# Reshaping an antibody Fv against an HxlR-type helix-turn-helix protein

The binder covered a largely helical surface of a bacterial HTH hxlR-type domain-containing protein, where exposed hydrophobic side chains lay among polar ones and short loops. All structures and outcomes here were computed, with predicted interfaces scored and nothing measured.

Target: MNRTDIQNGSYADCPIRMILARISDKWSILTLFTLTQAPVMRFNELQKTIPDISQKMLTVTLRTLEEDGLVKRQIYAQVPPKVEYSLTDRAMSLLPHINSLISWAQENMDDIINDRKTRRGK

Starting Fv: VH: QVQLQQSGTELMRPGASVKISCKAFGYTFTGHAMNWMKQRPGQGLDWIGYIFPFADSSTNNRKFKGKATLTVDRSSSTAYMELSSLTSEDSAVYYCARIDVYSFSFAYWGQGTLVTVSA VL: DIVLTQSPTYLAVSLGQRATISCRASESVSTGGKSFLHWYQQKPGQPPKLLIYRASNLESGIPARFSGSGSRTDFTLTINPVETDDVATYYCQQGLSSTRTFGSGTKLEIK

A model of the two together, with the target as the first chain:
Amino acid sequence: MNRTDIQNGSYADCPIRMILARISDKWSILTLFTLTQAPVMRFNELQKTIPDISQKMLTVTLRTLEEDGLVKRQIYAQVPPKVEYSLTDRAMSLLPHINSLISWAQENMDDIINDRKTRRGK
Amino acid sequence: QVQLQQSGTELMRPGASVKISCKAFGYTFTGHAMNWMKQRPGQGLDWIGYIFPFADSSTNNRKFKGKATLTVDRSSSTAYMELSSLTSEDSAVYYCARIDVYSFSFAYWGQGTLVTVSA
Amino acid sequence: DIVLTQSPTYLAVSLGQRATISCRASESVSTGGKSFLHWYQQKPGQPPKLLIYRASNLESGIPARFSGSGSRTDFTLTINPVETDDVATYYCQQGLSSTRTFGSGTKLEIK
Repeated sequence: MNRTDIQNGSYADCPIRMILARISDKWSILTLFTLTQAPVMRFNELQKTIPDISQKMLTVTLRTLEEDGLVKRQIYAQVPPKVEYSLTDRAMSLLPHINSLISWAQENMDDIINDRKTRRGK
Repeated sequence: QVQLQQSGTELMRPGASVKISCKAFGYTFTGHAMNWMKQRPGQGLDWIGYIFPFADSSTNNRKFKGKATLTVDRSSSTAYMELSSLTSEDSAVYYCARIDVYSFSFAYWGQGTLVTVSA
Repeated sequence: DIVLTQSPTYLAVSLGQRATISCRASESVSTGGKSFLHWYQQKPGQPPKLLIYRASNLESGIPARFSGSGSRTDFTLTINPVETDDVATYYCQQGLSSTRTFGSGTKLEIK
């Protein structure tokens, strides 16, 4: 990403904006955290564990995470074929930062909500 | 340092329900699943399930479907397991434990909670 | 579920000798060149204590006389030399599947 992309207000190719979009995306975050539970998981395990996720949404989510280099998909040639998903080293390096943001949110959100009520005159 | 503190011994009658707790210290509670294990006297260990506090999502071993309900209180960094419709087969020590993300082993264990169910 | 079969169930070993405990999995617990088979020691009234993670890695604070080996489905915990402090029950556990399973245990005694 270069200064021109940021200066023009375009988010299309901004690597920082793309990563922040993943942090903001409910299904991406839930999938990443669910994949911390085992070194590999199959599609059906993931769908069963992530509440309310549809097959189509999980498929799209996994594809997106794979394209970003956060999830590895491995296919084993056997009968029937076995497909396993795992976190990459990149994803593992990202998780502590997400946890830090979660911790900050837990510490501050009640006060933020209360301040918001006070300033809105309620 | 990671520490898990469990609630004390429970003496129960058949048909009752019991809720035991596991309070977490020394790590970001919401970022790690809490696992539960059952060990009957003189027996091995059975994995009950886990709950992921961030999503309030749980996965139970099918052996414990309808028996164990896992919940969390994120504000107190405490995980709970409720056992319903108690029988003598539920008499056991119950452990909470957390996976080490690198090894995927149970590196951190609570001290255990004894539940005794007697007629 | 991945079934873990330990042998022997009971093991009596003379002080100073080698103890060998086997764990066999009903299907591979290895992927990506790593084996997600762990070993625990449990003494009465205590929770299990991690000894060996991922088949062969010694946990911090565990004496070097404990070692692990194996891959895929066949694993071994070795205690050499056996000391009095090693009287305990030993469990293998697989962490490849999110549905965790444990072996039935091996009780070690001193002859």

Numbering runs sequentially along each chain. Binder residues carry VH or VL, and unprefixed residues belong to the target.

Initially, VH CDR-H2 lay against helical Ile29, Leu30 and Phe33, while CDR-H1 reached Asn99 and Ser103. CDR-H3 covered Thr36 through Pro39, and VL met Pro39, Val40, Glu45 and Tyr76. Both chains contacted Gln37. Each mutant was built on the reference, the best design so far, and compared with it.

## 1. VH 30 and 31

With valine in place of VH Thr30 and threonine in place of VH Gly31, the mutant ranked higher and became the reference. Both original CDR-H1 residues had only grazed the target. The valine now rested on Gln106, while the threonine packed against Phe33 and hydrogen-bonded to Asn99. Threonine's methyl and hydroxyl plausibly suited that mixed surface, although the two substitutions were not separated.

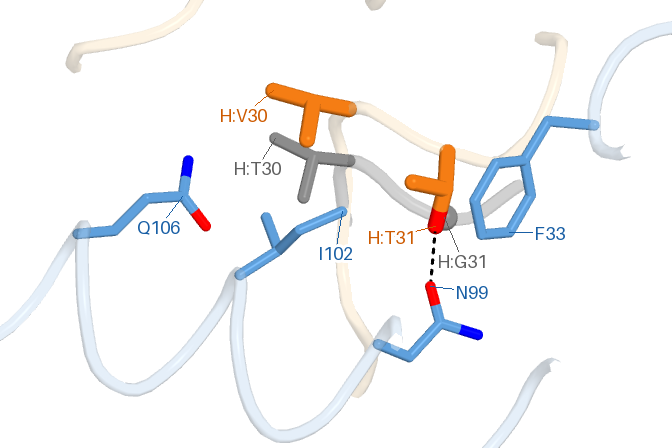
VH Thr30Val and Gly31Thr near Phe33, Asn99 and Gln106, with old side chains gray, new ones orange and target residues blue. The close-ups each come from a single predicted structure, whose polar contacts are dashed; the text goes by what most predictions agree on, which may be fewer bonds.

## 2. VH 54 and 102, VL 98 and 100

Lysine in place of VH Phe54, tryptophan in place of VH Tyr102, arginine in place of VL Ser98 and phenylalanine in place of VL Arg100 together ranked lower. The lysine lost Ile102 and brought a charge beside Ile29 and Leu30, while the tryptophan stayed on Met92. In CDR-L3, hydrogen bonds to Glu45 and the Gln37 backbone gave way to simple packing. Either the misplaced charge or the lost bonds could have been costly.

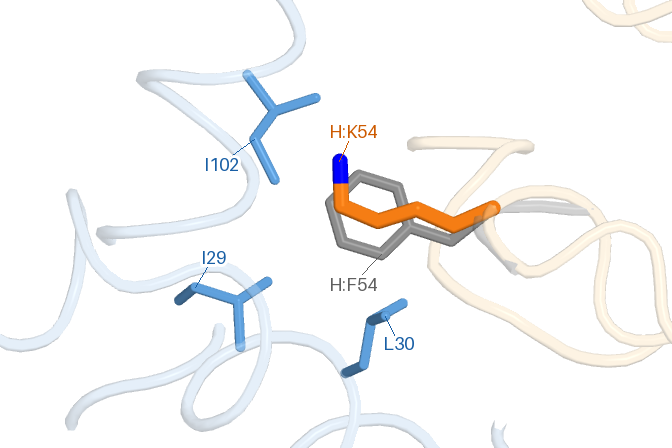
VH Phe54Lys beside Ile29, Leu30 and Ile102.

## 3. VH 104, VL 32

Methionine in place of VH Phe104, with serine in place of VL Gly32, left the ranking about the same. Methionine covered Thr36, Ala38 and Pro39 as the ring had, suggesting that aromaticity was dispensable there. The serine only brushed Lys72 and Tyr76.

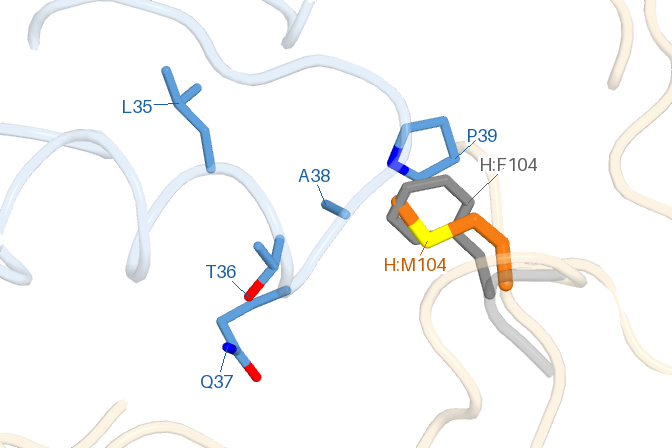
VH Phe104Met with Thr36, Ala38 and Pro39.

## 4. VH 104, VL 99

A mutant carrying tyrosine in place of VH Phe104 and arginine in place of VL Thr99 ranked roughly level with the reference. Tyrosine added Gln37 to the ring's contacts, but VH Ala33 lost its hold on that residue, perhaps cancelling the gain. Neither residue at VL 99 engaged the target steadily.

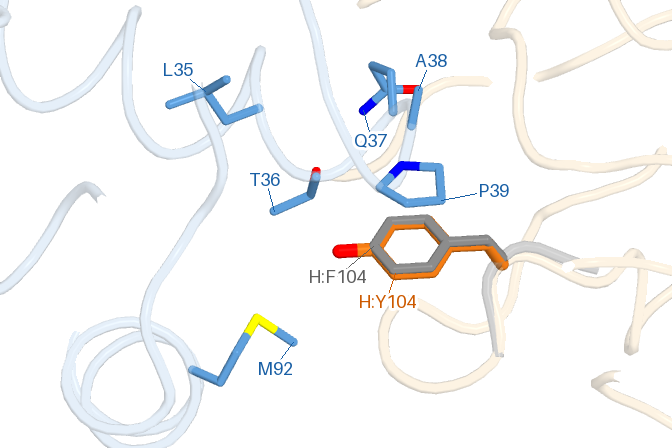
VH Phe104Tyr alongside Thr36 through Pro39.

## 5. VH 52, 57 and 58, VL 97

This mutant had alanine in place of VH Phe52, tyrosine in place of VH Ser57, threonine in place of VH Ser58 and glycine in place of VL Ser97, and it ranked lower. Alanine could not reach Phe33 and Thr34, probably leaving that helix face poorly covered. The tyrosine kept Pro51 and exchanged a hydrogen bond to the Thr49 backbone for one to Thr34. The other two positions made little or no contact.

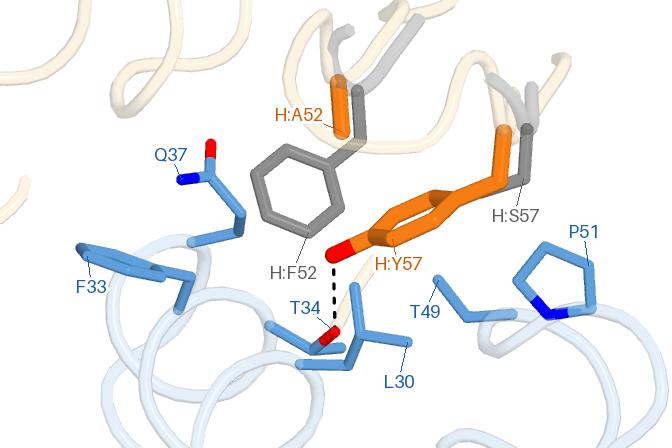
VH Phe52Ala and Ser57Tyr near Phe33, Thr34, Thr49 and Pro51.

## 6. VL 32 and 36

Aspartate in place of VL Gly32 and tyrosine in place of VL Phe36 made no real difference to the ranking. Where glycine had skimmed Tyr76, aspartate formed a salt bridge with Lys72, but such peripheral pairs may barely repay their loss of hydration. Either ring at VL 36 sat on Pro39.

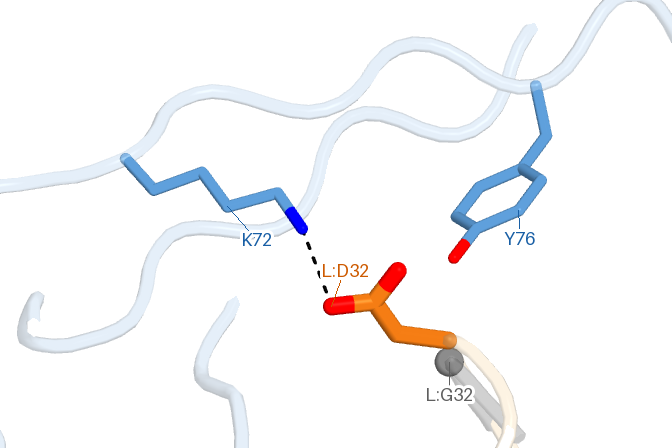
VL Gly32Asp with Lys72 and Tyr76.

## 7. VH 33, VL 36

The ranking also held steady with valine in place of VH Ala33 and tyrosine in place of VL Phe36. Valine still packed against Gln37, though without alanine's backbone hydrogen bond, and tyrosine preserved the Pro39 contact. Both substitutions appeared tolerated.

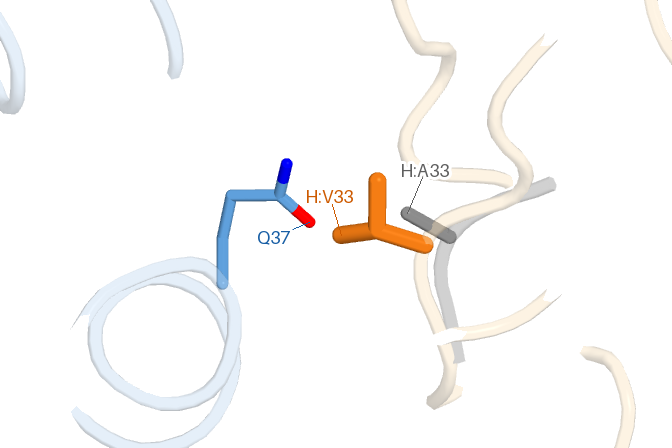
VH Ala33Val next to Gln37.

## 8. VH 102 and 104

Phenylalanine in place of VH Tyr102, paired with methionine in place of VH Phe104, ranked about even. Contact between VH 102 and Met92 thinned, while methionine again covered Thr36, Ala38 and Pro39. VL Ser98 lost its hydrogen bond to Glu45, so that bond seemed individually expendable.

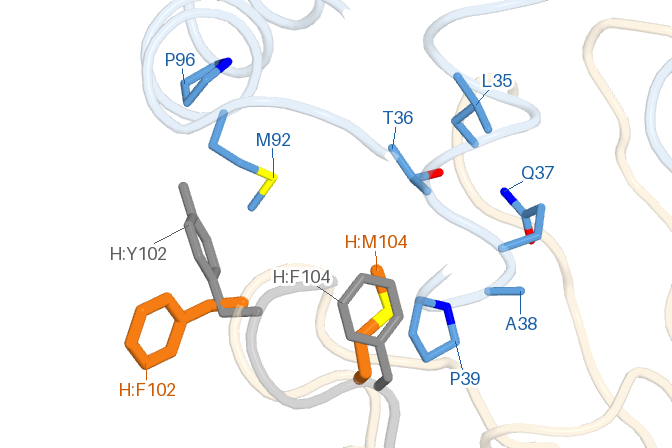
VH Tyr102Phe and Phe104Met near Thr36, Pro39 and Met92.

## 9. VH 30, 31 and 50, VL 96

Alanine in place of VH Val30, asparagine in place of VH Thr31, proline in place of VH Tyr50 and tyrosine in place of VL Leu96 gave a lower-ranking mutant. Asparagine retained the Phe33 and Asn99 interactions, and the new tyrosine settled on Val40 and bonded to Glu84. However, alanine scarcely reached Gln106, and proline lost the light contacts with Gln37 and Thr49. Proline may also have strained the strand entering CDR-H2.

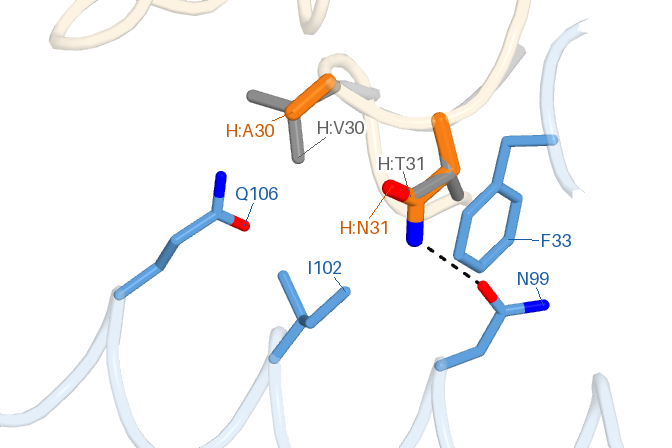
VH Val30Ala and Thr31Asn with Phe33, Asn99 and Gln106.

## 10. VH 31 and 104, VL 95 and 96

With isoleucine in place of VH Thr31, asparagine in place of VH Phe104, serine in place of VL Gly95 and tyrosine in place of VL Leu96, the ranking was essentially unchanged. Isoleucine packed on Phe33 and Asn99, losing the Asn99 hydrogen bond but making a backbone one to Gln37. Asparagine kept only Pro39, which the serine, like glycine, just grazed. The tyrosine packed on Val40 and bonded to Lys82 and Glu84, possibly offsetting the reduced CDR-H3 coverage.

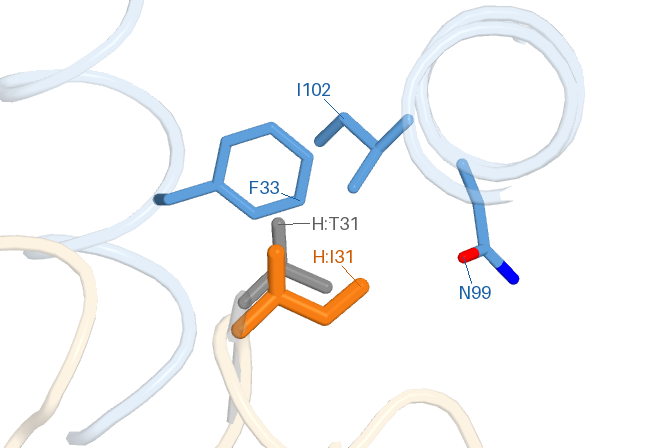
VH Thr31Ile beside Phe33, Asn99 and Ile102.

## 11. VH 33, 52, 54 and 104

Valine in place of VH Ala33, leucine in place of both VH Phe52 and VH Phe54, and tyrosine in place of VH Phe104 ranked higher, and all were carried into a new reference. VH Leu52 kept Phe33 and Thr34, whereas VH Leu54 retained only Leu30. Valine and tyrosine both packed on Gln37. New hydrogen bonds linked VH Asn35 to Gln37, and VH Tyr50 and VH Thr59 to Thr49.

The valine and tyrosine had each appeared in level mutants, which pointed to the leucines or the combination. Smaller side chains may have let CDR-H2 seat better.

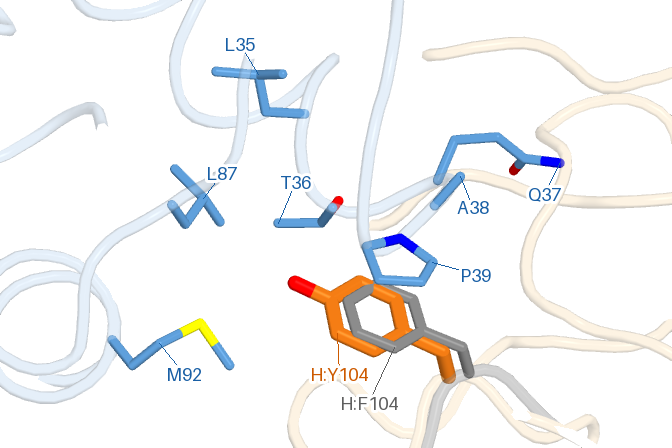
VH Phe104Tyr with Thr36 through Pro39, Leu87 and Met92.

## 12. VL 30 and 36

Against this reference, aspartate in place of VL Ser30 and tyrosine in place of VL Phe36 ranked much the same. VL 30 had no stable contact before or after, and the added hydroxyl at VL 36 again left the Pro39 packing intact.

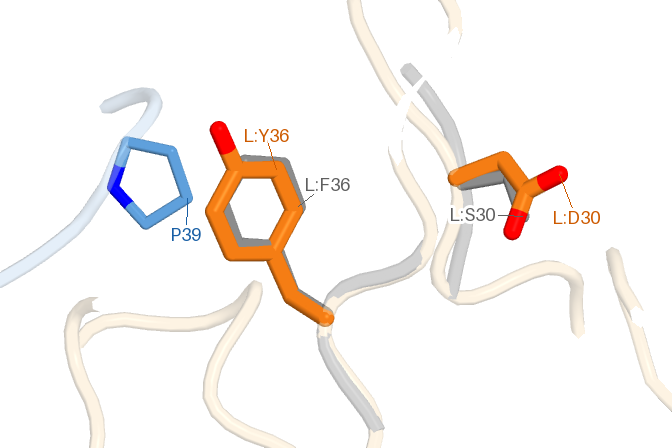
VL Ser30Asp and Phe36Tyr, shown with Pro39.

## 13. VH 31, 50 and 57, VL 97

The mutant with aspartate in place of VH Thr31, glycine in place of VH Tyr50, arginine in place of VH Ser57 and glycine in place of VL Ser97 ranked far lower. Aspartate put a charge against Phe33 and lost the Asn99 hydrogen bond. Removing the tyrosine erased its packing on Gln37 and Thr49 and its bond to the latter. Arginine bonded to the backbone of Lys48 instead of Thr49, while VL 97 stayed marginal. The missing ring and the new charges were likely culprits, though none was isolated.

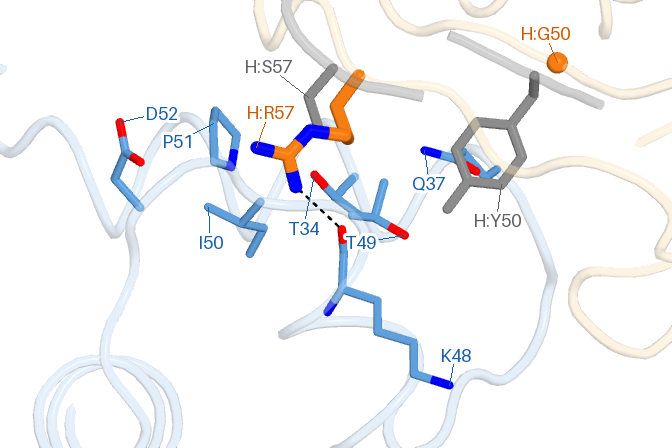
VH Tyr50Gly and Ser57Arg near Gln37, Lys48, Thr49 and Pro51.

## 14. VH 30, 52, 54 and 104

Threonine in place of VH Val30 and phenylalanine in place of VH Leu52, VH Leu54 and VH Tyr104 restored four starting residues, and the result ranked lower. Contacts at VH 30 and VH 104 were unchanged. The CDR-H2 rings reached Ile29, Leu30 and Phe33 but gave up Thr34. Hydrogen bonds from VH Thr59 to Thr49 and from the VL Ser98 backbone to Gln37 disappeared, consistent with bulkier rings disturbing the fit.

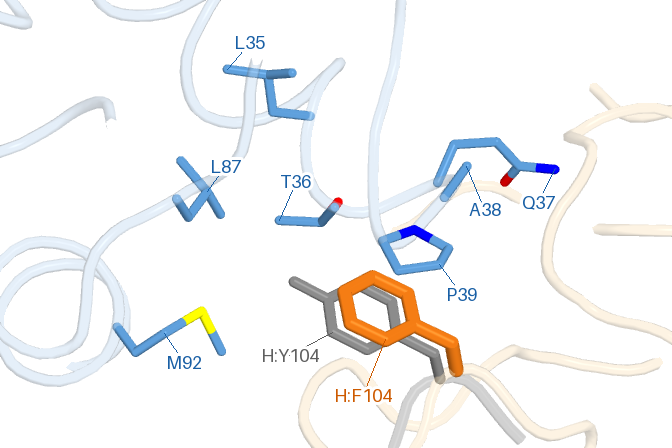
VH Tyr104Phe alongside Thr36 through Pro39.

## 15. VL 95 and 98

Alanine in place of VL Gly95 and asparagine in place of VL Ser98 ranked on a par with the reference. Alanine only brushed Ala38 and Pro39. Asparagine maintained hydrogen bonding to Gln37 but let go of Glu45, again with no evident net cost.

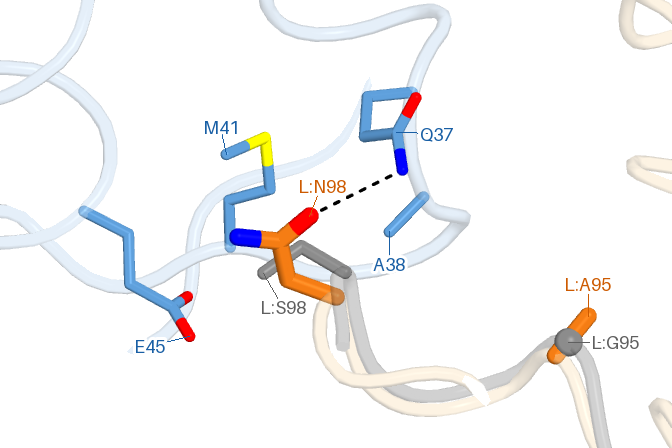
VL Gly95Ala and Ser98Asn near Gln37, Ala38 and Glu45.

## The best design

Mutant 11 was the best overall, ranking far higher than the start with a confidently predicted interface. It carried VH Val30, Thr31, Val33, Leu52, Leu54 and Tyr104, all on that chain, with VL unchanged.

Final Fv: VH: QVQLQQSGTELMRPGASVKISCKAFGYTFVTHVMNWMKQRPGQGLDWIGYILPLADSSTNNRKFKGKATLTVDRSSSTAYMELSSLTSEDSAVYYCARIDVYSYSFAYWGQGTLVTVSA VL: DIVLTQSPTYLAVSLGQRATISCRASESVSTGGKSFLHWYQQKPGQPPKLLIYRASNLESGIPARFSGSGSRTDFTLTINPVETDDVATYYCQQGLSSTRTFGSGTKLEIK

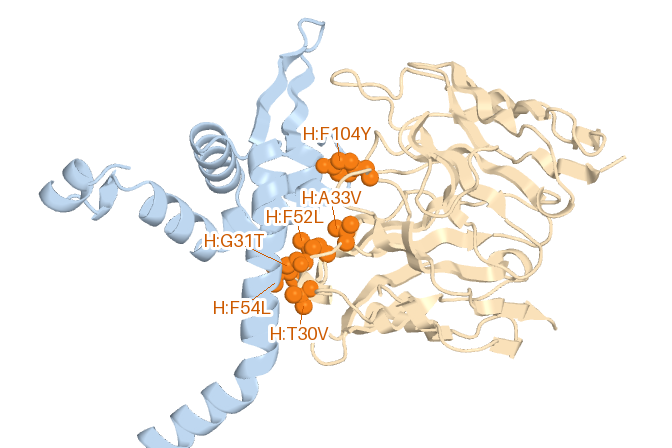
The final complex, with the target pale blue, the binder pale orange and side chains differing from the start as orange spheres.

## What the target wants

The predictions favored a binder that enclosed Gln37, packing it with VH Val33, VH Tyr50 and VH Tyr104 and hydrogen-bonding through VH Asn35, VL Ser98 and VL Arg100. Thr49 suited hydroxyl partners at VH 50, 57 and 59. The Leu30, Phe33 and Thr34 face was best served by medium hydrophobic side chains at VH 52 and 54, with an uncharged, branched residue at VH 31 between Phe33 and Asn99. Thr36 through Pro39 accepted an aromatic ring or methionine at VH 104, and Pro39 took phenylalanine or tyrosine at VL 36.

The changes to avoid, all inferred from combined substitutions, were stripping the side chain at VH 50 or 52 and placing charge against the hydrophobic face through VH 31 or 54. Extra polar contacts at the VL edge brought no clear predicted gain.